The site on this periplasmic protein from Neisseria spans a helix, a strand and nearby loops, mixing hydrophobic side chains with polar and charged groups. A binder must fit that uneven surface while compensating for the water it displaces.

Target sequence: MNKRTGTVFLTVLSLVLSPMAVSKEKSINIAEDTSGLPAALSENLARTSLSMGVKEPVNIRSSNEGGNRYAVVSGSSSTSCKIKLSKDDQPKILGVSCK

Starting antibody Fv: VH: EVQLVQSGAEVKKPGSSVKVSCKASGGSFRDSAISWVRQAPGQGLEWMGAIFVVVDLTNYAQKFQGRVTITADESTSTAYMELSSLRSEDTAVYYCARPKEGQQALHYWGQGTLVTVSS VL: NFMLTQPHSVSESPGKTVTISCTRSSGSIGDDYVQWYQQRPGSAPTTVIYENDKRPSGVPDRFSGSIDSSSNSASLTISGLKTEDEADYYCQSSGGDNNPMVFGGGTKLTVL

The predicted pose of the binder on its target:
């Protein structure tokens, strides 16, 4: 959204110029995400995994093991994290295990 | 540079609780995993648990499950560890610590908080 | 879960080399990264080795780490010992569900 002309749109533009004012977070470099999870959750999976030693760019995939739903987050290091998720349509993070 | 500054020493009676704070500056508090590690006098390091701040997920060492509560307040960039039902063997220095981004090793450590439990 | 076992103490003269072992009780030492921390009296620990054999910025290259799968152990080697190296040293690894951190019992290094 650039190239604005006209006085009326200048007033509306000031209202929409605060898109990320609430949360100022660095963008995470996700190379591939095949998990099918909501984008906000995928970003939180990546951030959590970086705090445990995964390095960008990250890859995210899903996994099902023993009746449990997981996301697997890996990157350019040998560290990967298996993140246990609830089975809801709005999954919550239940646990993080990294190797 | 990340710095972790902890609350001051405390003297407690058996059966009471203690809550130690760990204020972070520098880096991104939200993107951190804060661990709590204690060390009894003349003894080794013992991990108590950690919090992943961004998702408010806590992991506790089994030994402390049910007695320890780890929390974080993003508005003040402060993590907390509360240990309840204190005993004399809980006398220790309590550290908060966190890794650098992309590492597992605890690189940043607070100065430690001495908690003495005596009658 | 597993334990990490270190010798209680080691000593060596300045200029010499010391190796501190860290033996894992179950599972393979190679399955999970090993970190090493130095703790001087009255101070918080500092990282001297991470990810088995890597040094943080500012740690002298006379500190090195290694893994030996046959003995199921990790080692911290300090060459060219200086009196300032006198400290307690802890190995650490993580494993199992939710990655509990496991510390070795610690080794007191005396430089005489």
């Amino acid at each position: 959204m650039n190239k604005r002309t006209g006085t009326v749109f200048l007033t509306v533009l000031s209202l929409v110029l605060s898109p990320m004012a609430v949360s100022k977070e660095k963008s995470i470099n996700i190379a591939e995400d095949t998990s099918g999870l909501p984008a906000a959750l995928s970003e939180n999976l990546a951030r959590t995994s970086l705090s445990m030693g995964v390095k960008e760019p990250v890859n995210i995939r899903s996994s099902n093991e023993g009746g449990n739903r997981y996301a697997v987050v890996s990157g350019s290091s040998s560290t990967s994290c298996k993140i246990k998720l609830s089975k809801d349509d709005q999954p919550k993070i239940l646990g993080v295990s990294c190797k | 540079e990340v710095q972790l500054v902890q609350s001051g020493a405390e003297v407690k009676k058996p059966g009471s609780s203690v809550k130690v704070s760990c204020k972070a500056s520098g880096g991104s508090f939200r993107d951190s995993a804060i661990s709590w590690v204690r060390q009894a006098p003349g003894q080794g390091l013992e991990w108590m648990g950690a919090i992943f701040v961004v998702v408010d997920l806590t992991n506790y060492a089994q030994k402390f499950q049910g007695r320890v509560t780890i929390t974080a307040d993003e508005s003040t960039s402060t993590a907390y560890m509360e240990l309840s039902s204190l005993r004399s063997e809980d006398t220790a220095v309590y550290y908060c610590a966190r890794p650098k981004e992309g590492q597992q090793a605890l690189h940043y450590w607070g100065q430690g908080t001495l908690v003495t439990v005596s009658s | 879960n597993f334990m990490l076992t270190q010798p209680h103490s080691v000593s060596e003269s300045p200029g010499k080399t010391v190796t501190i072992s860290c033996t894992r009780s179950s599972g393979s030492i190679g399955d999970d990264y090993v970190q090493w921390y130095q703790q001087r009296p009255g101070s918080a620990p500092t990282t001297v080795i991470y990810e088995n054999d890597k040094r943080p910025s500012g740690v002298p290259d006379r500190f090195s780490g290694s893994i030996d799968s046959s003995s199921n152990s990790a080692s911290l080697t300090i060459s060219g010992l200086k009196t300032e190296d006198e400290a307690d040293y802890y190995c650490q690894s993580s494993g199992g569900d939710n990655n509990p951190m496991v510390f070795g019992g610690g080794t007191k290094l005396t430089v005489l």

Every structure here is a prediction, and every outcome is inferred from those predictions rather than measured. Residues are numbered sequentially along each chain. Each step is compared with the template, the best design so far, which changes only where stated.

## Step 1: Light 33

What does asparagine in place of light Tyr33 do in CDR-L1?

Result: The rank is essentially unchanged. Tyrosine hydrogen-bonds to target Ser78, which asparagine only grazes. New hydrogen bonds elsewhere, including those from light Glu51 to target Ser78 and Thr79, may compensate.

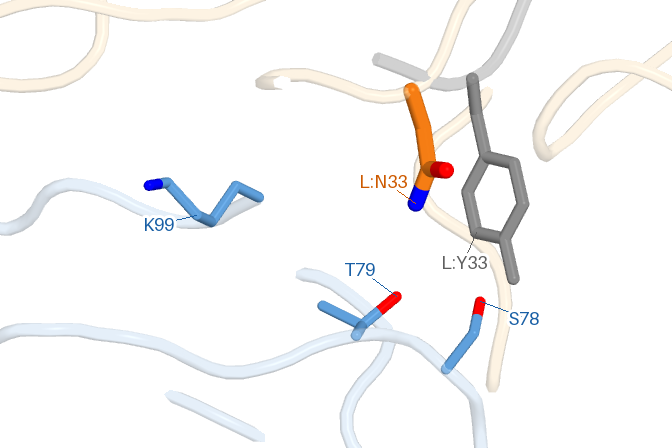
Asparagine (orange) in place of light Tyr33 (gray), with target Ser78, Thr79 and Lys99 (blue). Each close-up shows one of several predicted models, with close polar atoms joined by dashes; the text follows the consensus of the predictions, so the two can differ.

## Step 2: Light 99

How does phenylalanine fare in place of light Asn99, in CDR-L3?

Result: Predicted affinity decreases. Asparagine lies against target Met52, Ser97 and Cys98 and hydrogen-bonds to the Cys98 backbone. The phenyl ring cannot form that bond and finds no lasting contact.

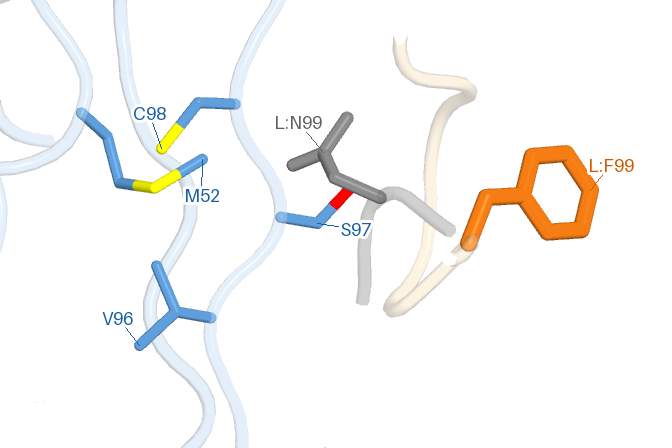
Phenylalanine in place of light Asn99, with target Met52, Val96, Ser97 and Cys98.

## Step 3: Light 98

What about valine in place of neighboring light Asn98?

Result: The variant ranks lower. Asparagine hydrogen-bonds to the backbone of target Val96, and its own backbone bonds to target Ser97. Valine holds neither contact, suggesting that this part of the strand needs a polar partner.

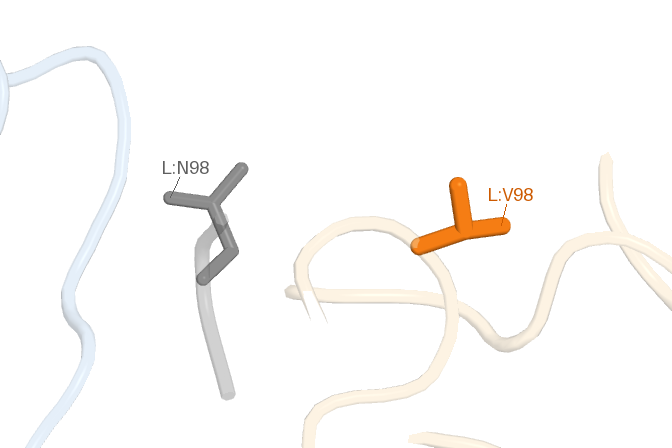
Valine in place of light Asn98, with the old binder overlaid on the new pose.

## Step 4: Heavy 102

What follows from histidine in place of heavy Gly102, in CDR-H3?

Result: The predicted effect is negative. Glycine makes a backbone-to-backbone hydrogen bond with target Leu50. Histidine instead rests on target Met52 in a different pose, perhaps because a side chain obstructs the close backbone approach.

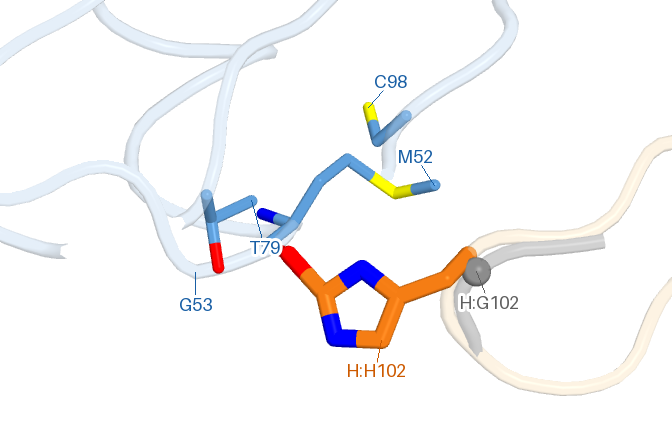
Histidine in place of heavy Gly102, the old binder overlaid on the new pose, with target Met52, Gly53, Thr79 and Cys98.

## Step 5: Heavy 52 and 55

How does CDR-H2 respond to methionine in place of heavy Phe52 together with isoleucine in place of heavy Val55?

Result: The pair ranks higher and enters the template. Methionine keeps phenylalanine's contacts with target Thr48, Met52 and Val96, while isoleucine keeps target Ile93 but loses Asn44. The pose shifts, adding light-chain contacts with target Thr79, Ser97 and Lys99. Neither substitution can be credited alone.

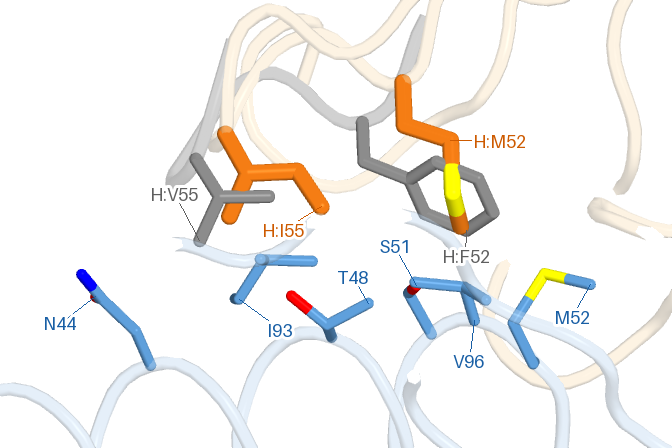
Methionine and isoleucine in place of heavy Phe52 and Val55, with target Asn44, Thr48, Ser51, Met52, Ile93 and Val96.

## Step 6: Heavy 57

What happens with phenylalanine in place of heavy Leu57, also in CDR-H2?

Result: Predicted affinity increases greatly, and this becomes the template. Leucine contacts only target Gly95, whereas the ring covers Ile93, Leu94 and Gly95. Glycine probably leaves room for a flat ring against the strand. The pose also shifts, bringing heavy Val54 against target Asn44 and Thr48 while light Tyr33 loses contacts.

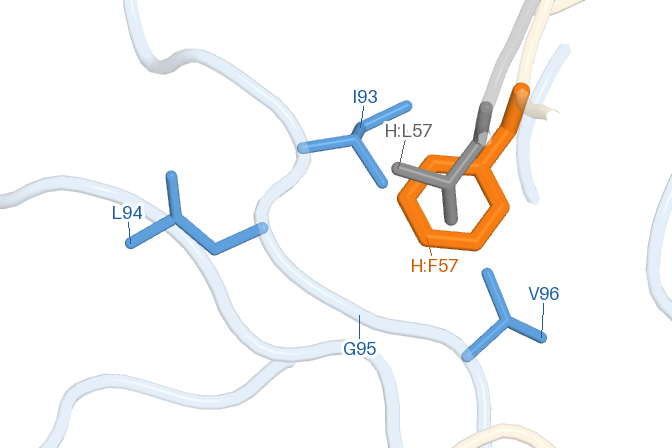
Phenylalanine in place of heavy Leu57, with target Ile93, Leu94, Gly95 and Val96.

## Step 7: Heavy 30

What is the effect of asparagine in place of heavy Arg30, in CDR-H1?

Result: It is predicted to be damaging. Although near the like charge of target Arg47, arginine forms a salt bridge with target Glu25 and a hydrogen bond with Asn44. Shorter, neutral asparagine scarcely reaches Glu25, which plausibly explains the drop.

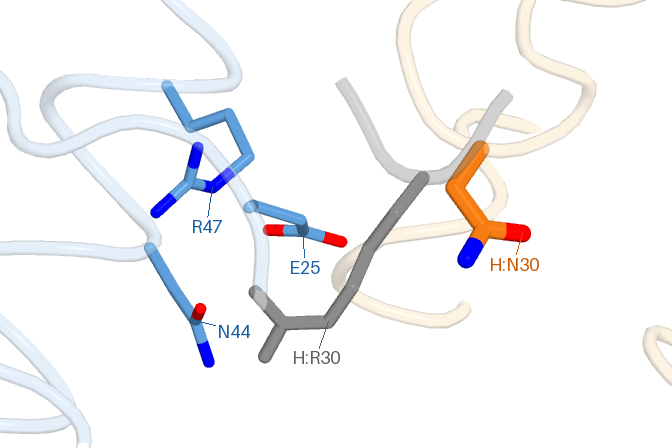
Asparagine in place of heavy Arg30, with target Glu25, Asn44 and Arg47.

## Step 8: Heavy 30 and 103

What about serine in place of both heavy Arg30 and heavy Gln103?

Result: This design ranks lower. Heavy Ser30 loses arginine's bonds to target Glu25 and Asn44, while position 103, in CDR-H3, only skims the target before and after. The lost bonds are a likely cause, but the substitutions are not tested separately.

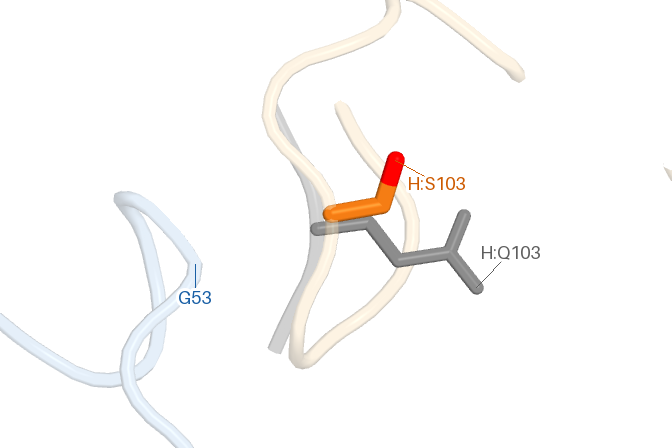
Serine in place of heavy Gln103, with target Gly53.

## Step 9: Heavy 54

How does phenylalanine do in place of heavy Val54, in CDR-H2?

Result: Predicted affinity decreases. Valine sits against Asn44, Arg47 and Thr48 of the target helix. The ring loses Thr48, and the salt bridge from heavy Asp31 to target Arg47 disappears, suggesting that the extra bulk fits poorly.

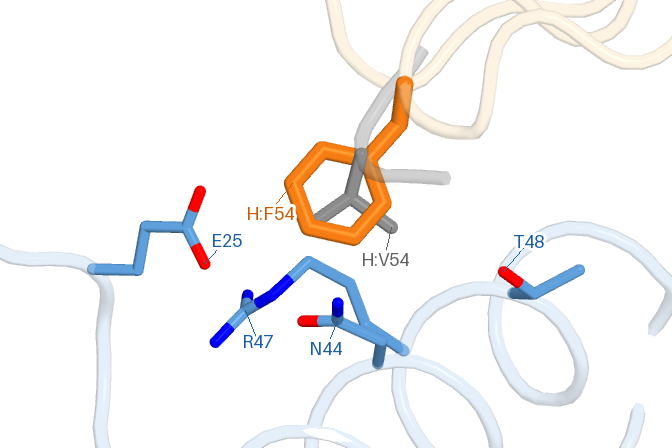
Phenylalanine in place of heavy Val54, with target Glu25, Asn44, Arg47 and Thr48.

## Step 10: Heavy 102

What does leucine in place of heavy Gly102 do?

Result: The predicted effect is strongly negative. Glycine bonds to the backbone of target Leu50, but the leucine variant cannot be placed reliably on the target. Crowding is a possible reason.

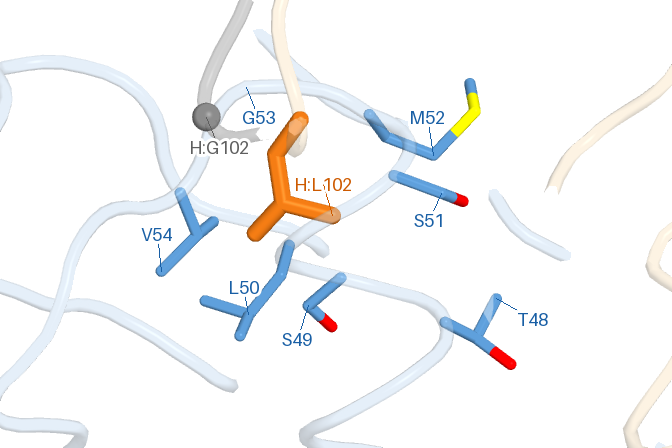
Leucine in place of heavy Gly102, overlaid on the template's pose, with target Thr48 through Val54.

## Step 11: Heavy 101

What comes of tyrosine in place of heavy Glu101, in CDR-H3?

Result: It is predicted to be advantageous and joins the template. Glutamate contacts target Leu50 and forms a salt bridge with Lys26, but lies near negatively charged Glu56. Tyrosine rests on target Leu50 and Ser51, and heavy Gly102 now bonds to the Ser51 backbone. Added packing and relief of repulsion may outweigh losing both that salt bridge and the one between heavy Asp31 and target Arg47.

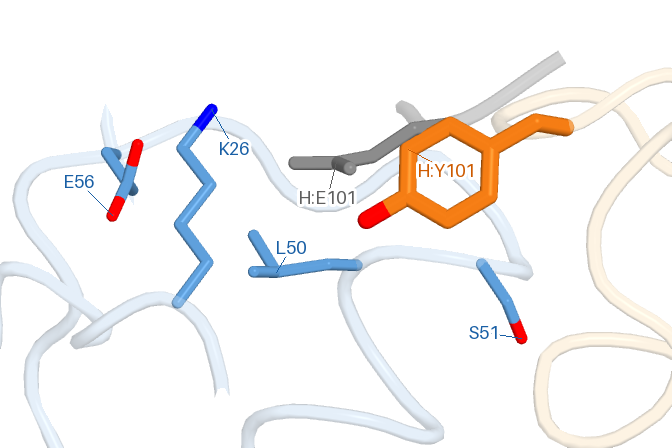
Tyrosine in place of heavy Glu101, with target Lys26, Leu50, Ser51 and Glu56.

## Step 12: Heavy 104

How does the same loop take tryptophan in place of heavy Gln104?

Result: The variant ranks far lower. Both residues touch target Met52, but only glutamine hydrogen-bonds to its backbone. The pose shifts and heavy Gly102 loses its bond to target Ser51, so the large ring may be displacing the loop.

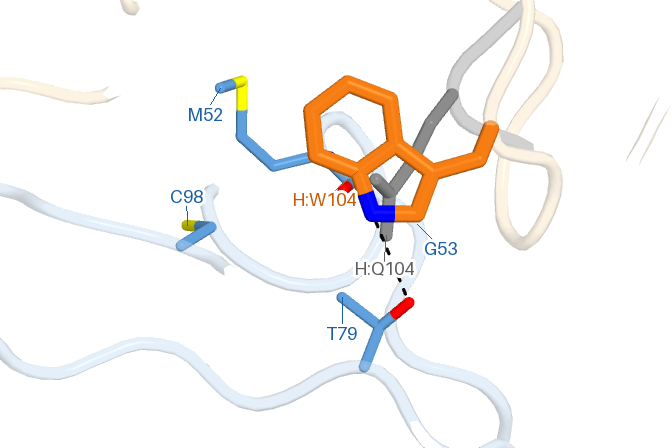
Tryptophan in place of heavy Gln104, the old binder overlaid on the new pose, with target Met52, Gly53, Thr79 and Cys98.

## Step 13: Heavy 30

What happens with threonine in place of heavy Arg30?

Result: It is predicted to be tolerated, ranking about level, and the template keeps arginine. Threonine just brushes target Arg47. In this template arginine sits near that like charge without its earlier salt bridge to target Glu25, so there is probably little left to lose.

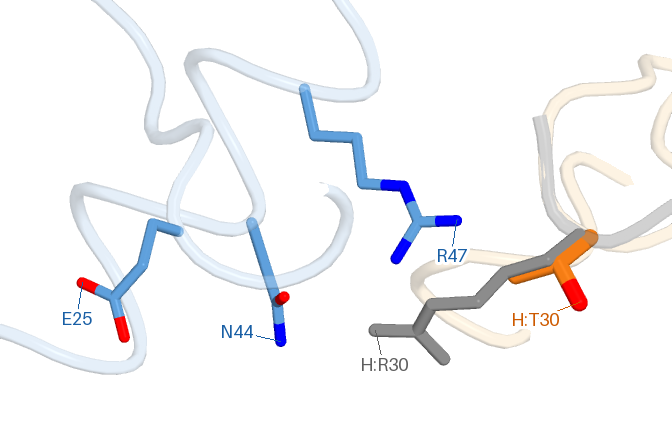
Threonine in place of heavy Arg30, with target Glu25, Asn44 and Arg47.

## Step 14: Heavy 102 and light 97

What about tyrosine in place of heavy Gly102, combined with leucine in place of light Asp97 in CDR-L3?

Result: Predicted affinity decreases sharply, and no reliable pose emerges. In the template, glycine bonds to the backbone of target Ser51, while aspartate hardly meets target Ser97. Steps 4 and 10 point toward the loss of glycine, though the light substitution may contribute.

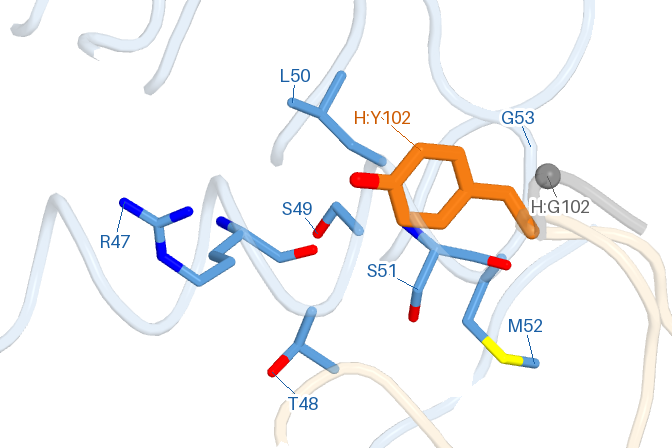
Tyrosine in place of heavy Gly102, overlaid on the template's pose, with target Arg47 through Gly53.

## Step 15: Heavy 57

What does leucine in place of heavy Phe57 do in this template?

Result: The reversal ranks lower. Leucine keeps target Leu94, Gly95 and Val96 but misses Ile93, and light Asn98 and Asn99 lose hydrogen bonds to the strand. As in step 6, the ring's broader reach appears to matter.

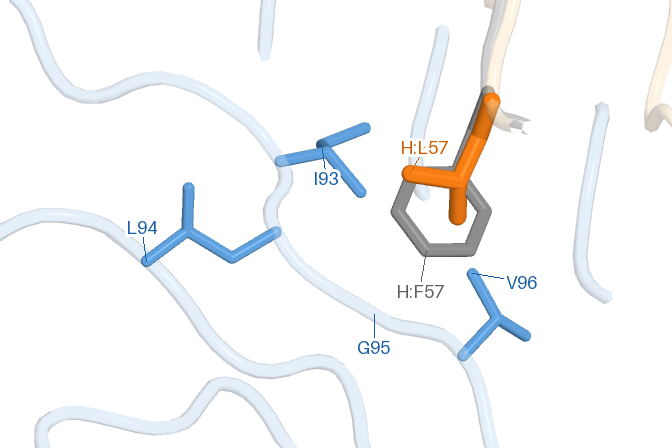
Leucine in place of heavy Phe57, with target Ile93, Leu94, Gly95 and Val96.

## What the predictions favor

The best design is the template from step 11, carrying heavy Met52, Ile55, Phe57 and Tyr101. It ranks far higher than the start, and its interface is confidently predicted.

Final sequence: VH: EVQLVQSGAEVKKPGSSVKVSCKASGGSFRDSAISWVRQAPGQGLEWMGAIMVVIDFTNYAQKFQGRVTITADESTSTAYMELSSLRSEDTAVYYCARPKYGQQALHYWGQGTLVTVSS VL: NFMLTQPHSVSESPGKTVTISCTRSSGSIGDDYVQWYQQRPGSAPTTVIYENDKRPSGVPDRFSGSIDSSSNSASLTISGLKTEDEADYYCQSSGGDNNPMVFGGGTKLTVL

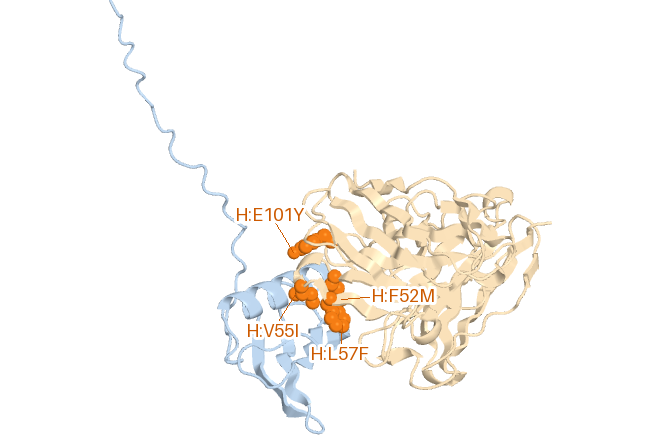
The final complex, with the target pale blue, the binder pale orange and side chains that differ from the start as orange spheres.

The predictions favor aromatic rings at heavy 57, along target Ile93 to Val96, and at heavy 101, against target Leu50 and Ser51. They also favor compact valine at heavy 54 against the helix, and methionine and isoleucine at heavy 52 and 55, tested only as a pair.

Alongside this packing, they favor hydrogen bonds to the target backbone, from glycine at heavy 102 and the amide side chains of heavy Gln104, light Asn98 and light Asn99. Light 33 tolerates asparagine, and heavy Arg30 seems to matter only while it reaches target Glu25. The predictions argue against bulky side chains at heavy 54, 102 or 104, and against hydrophobic replacements for light Asn98 or Asn99.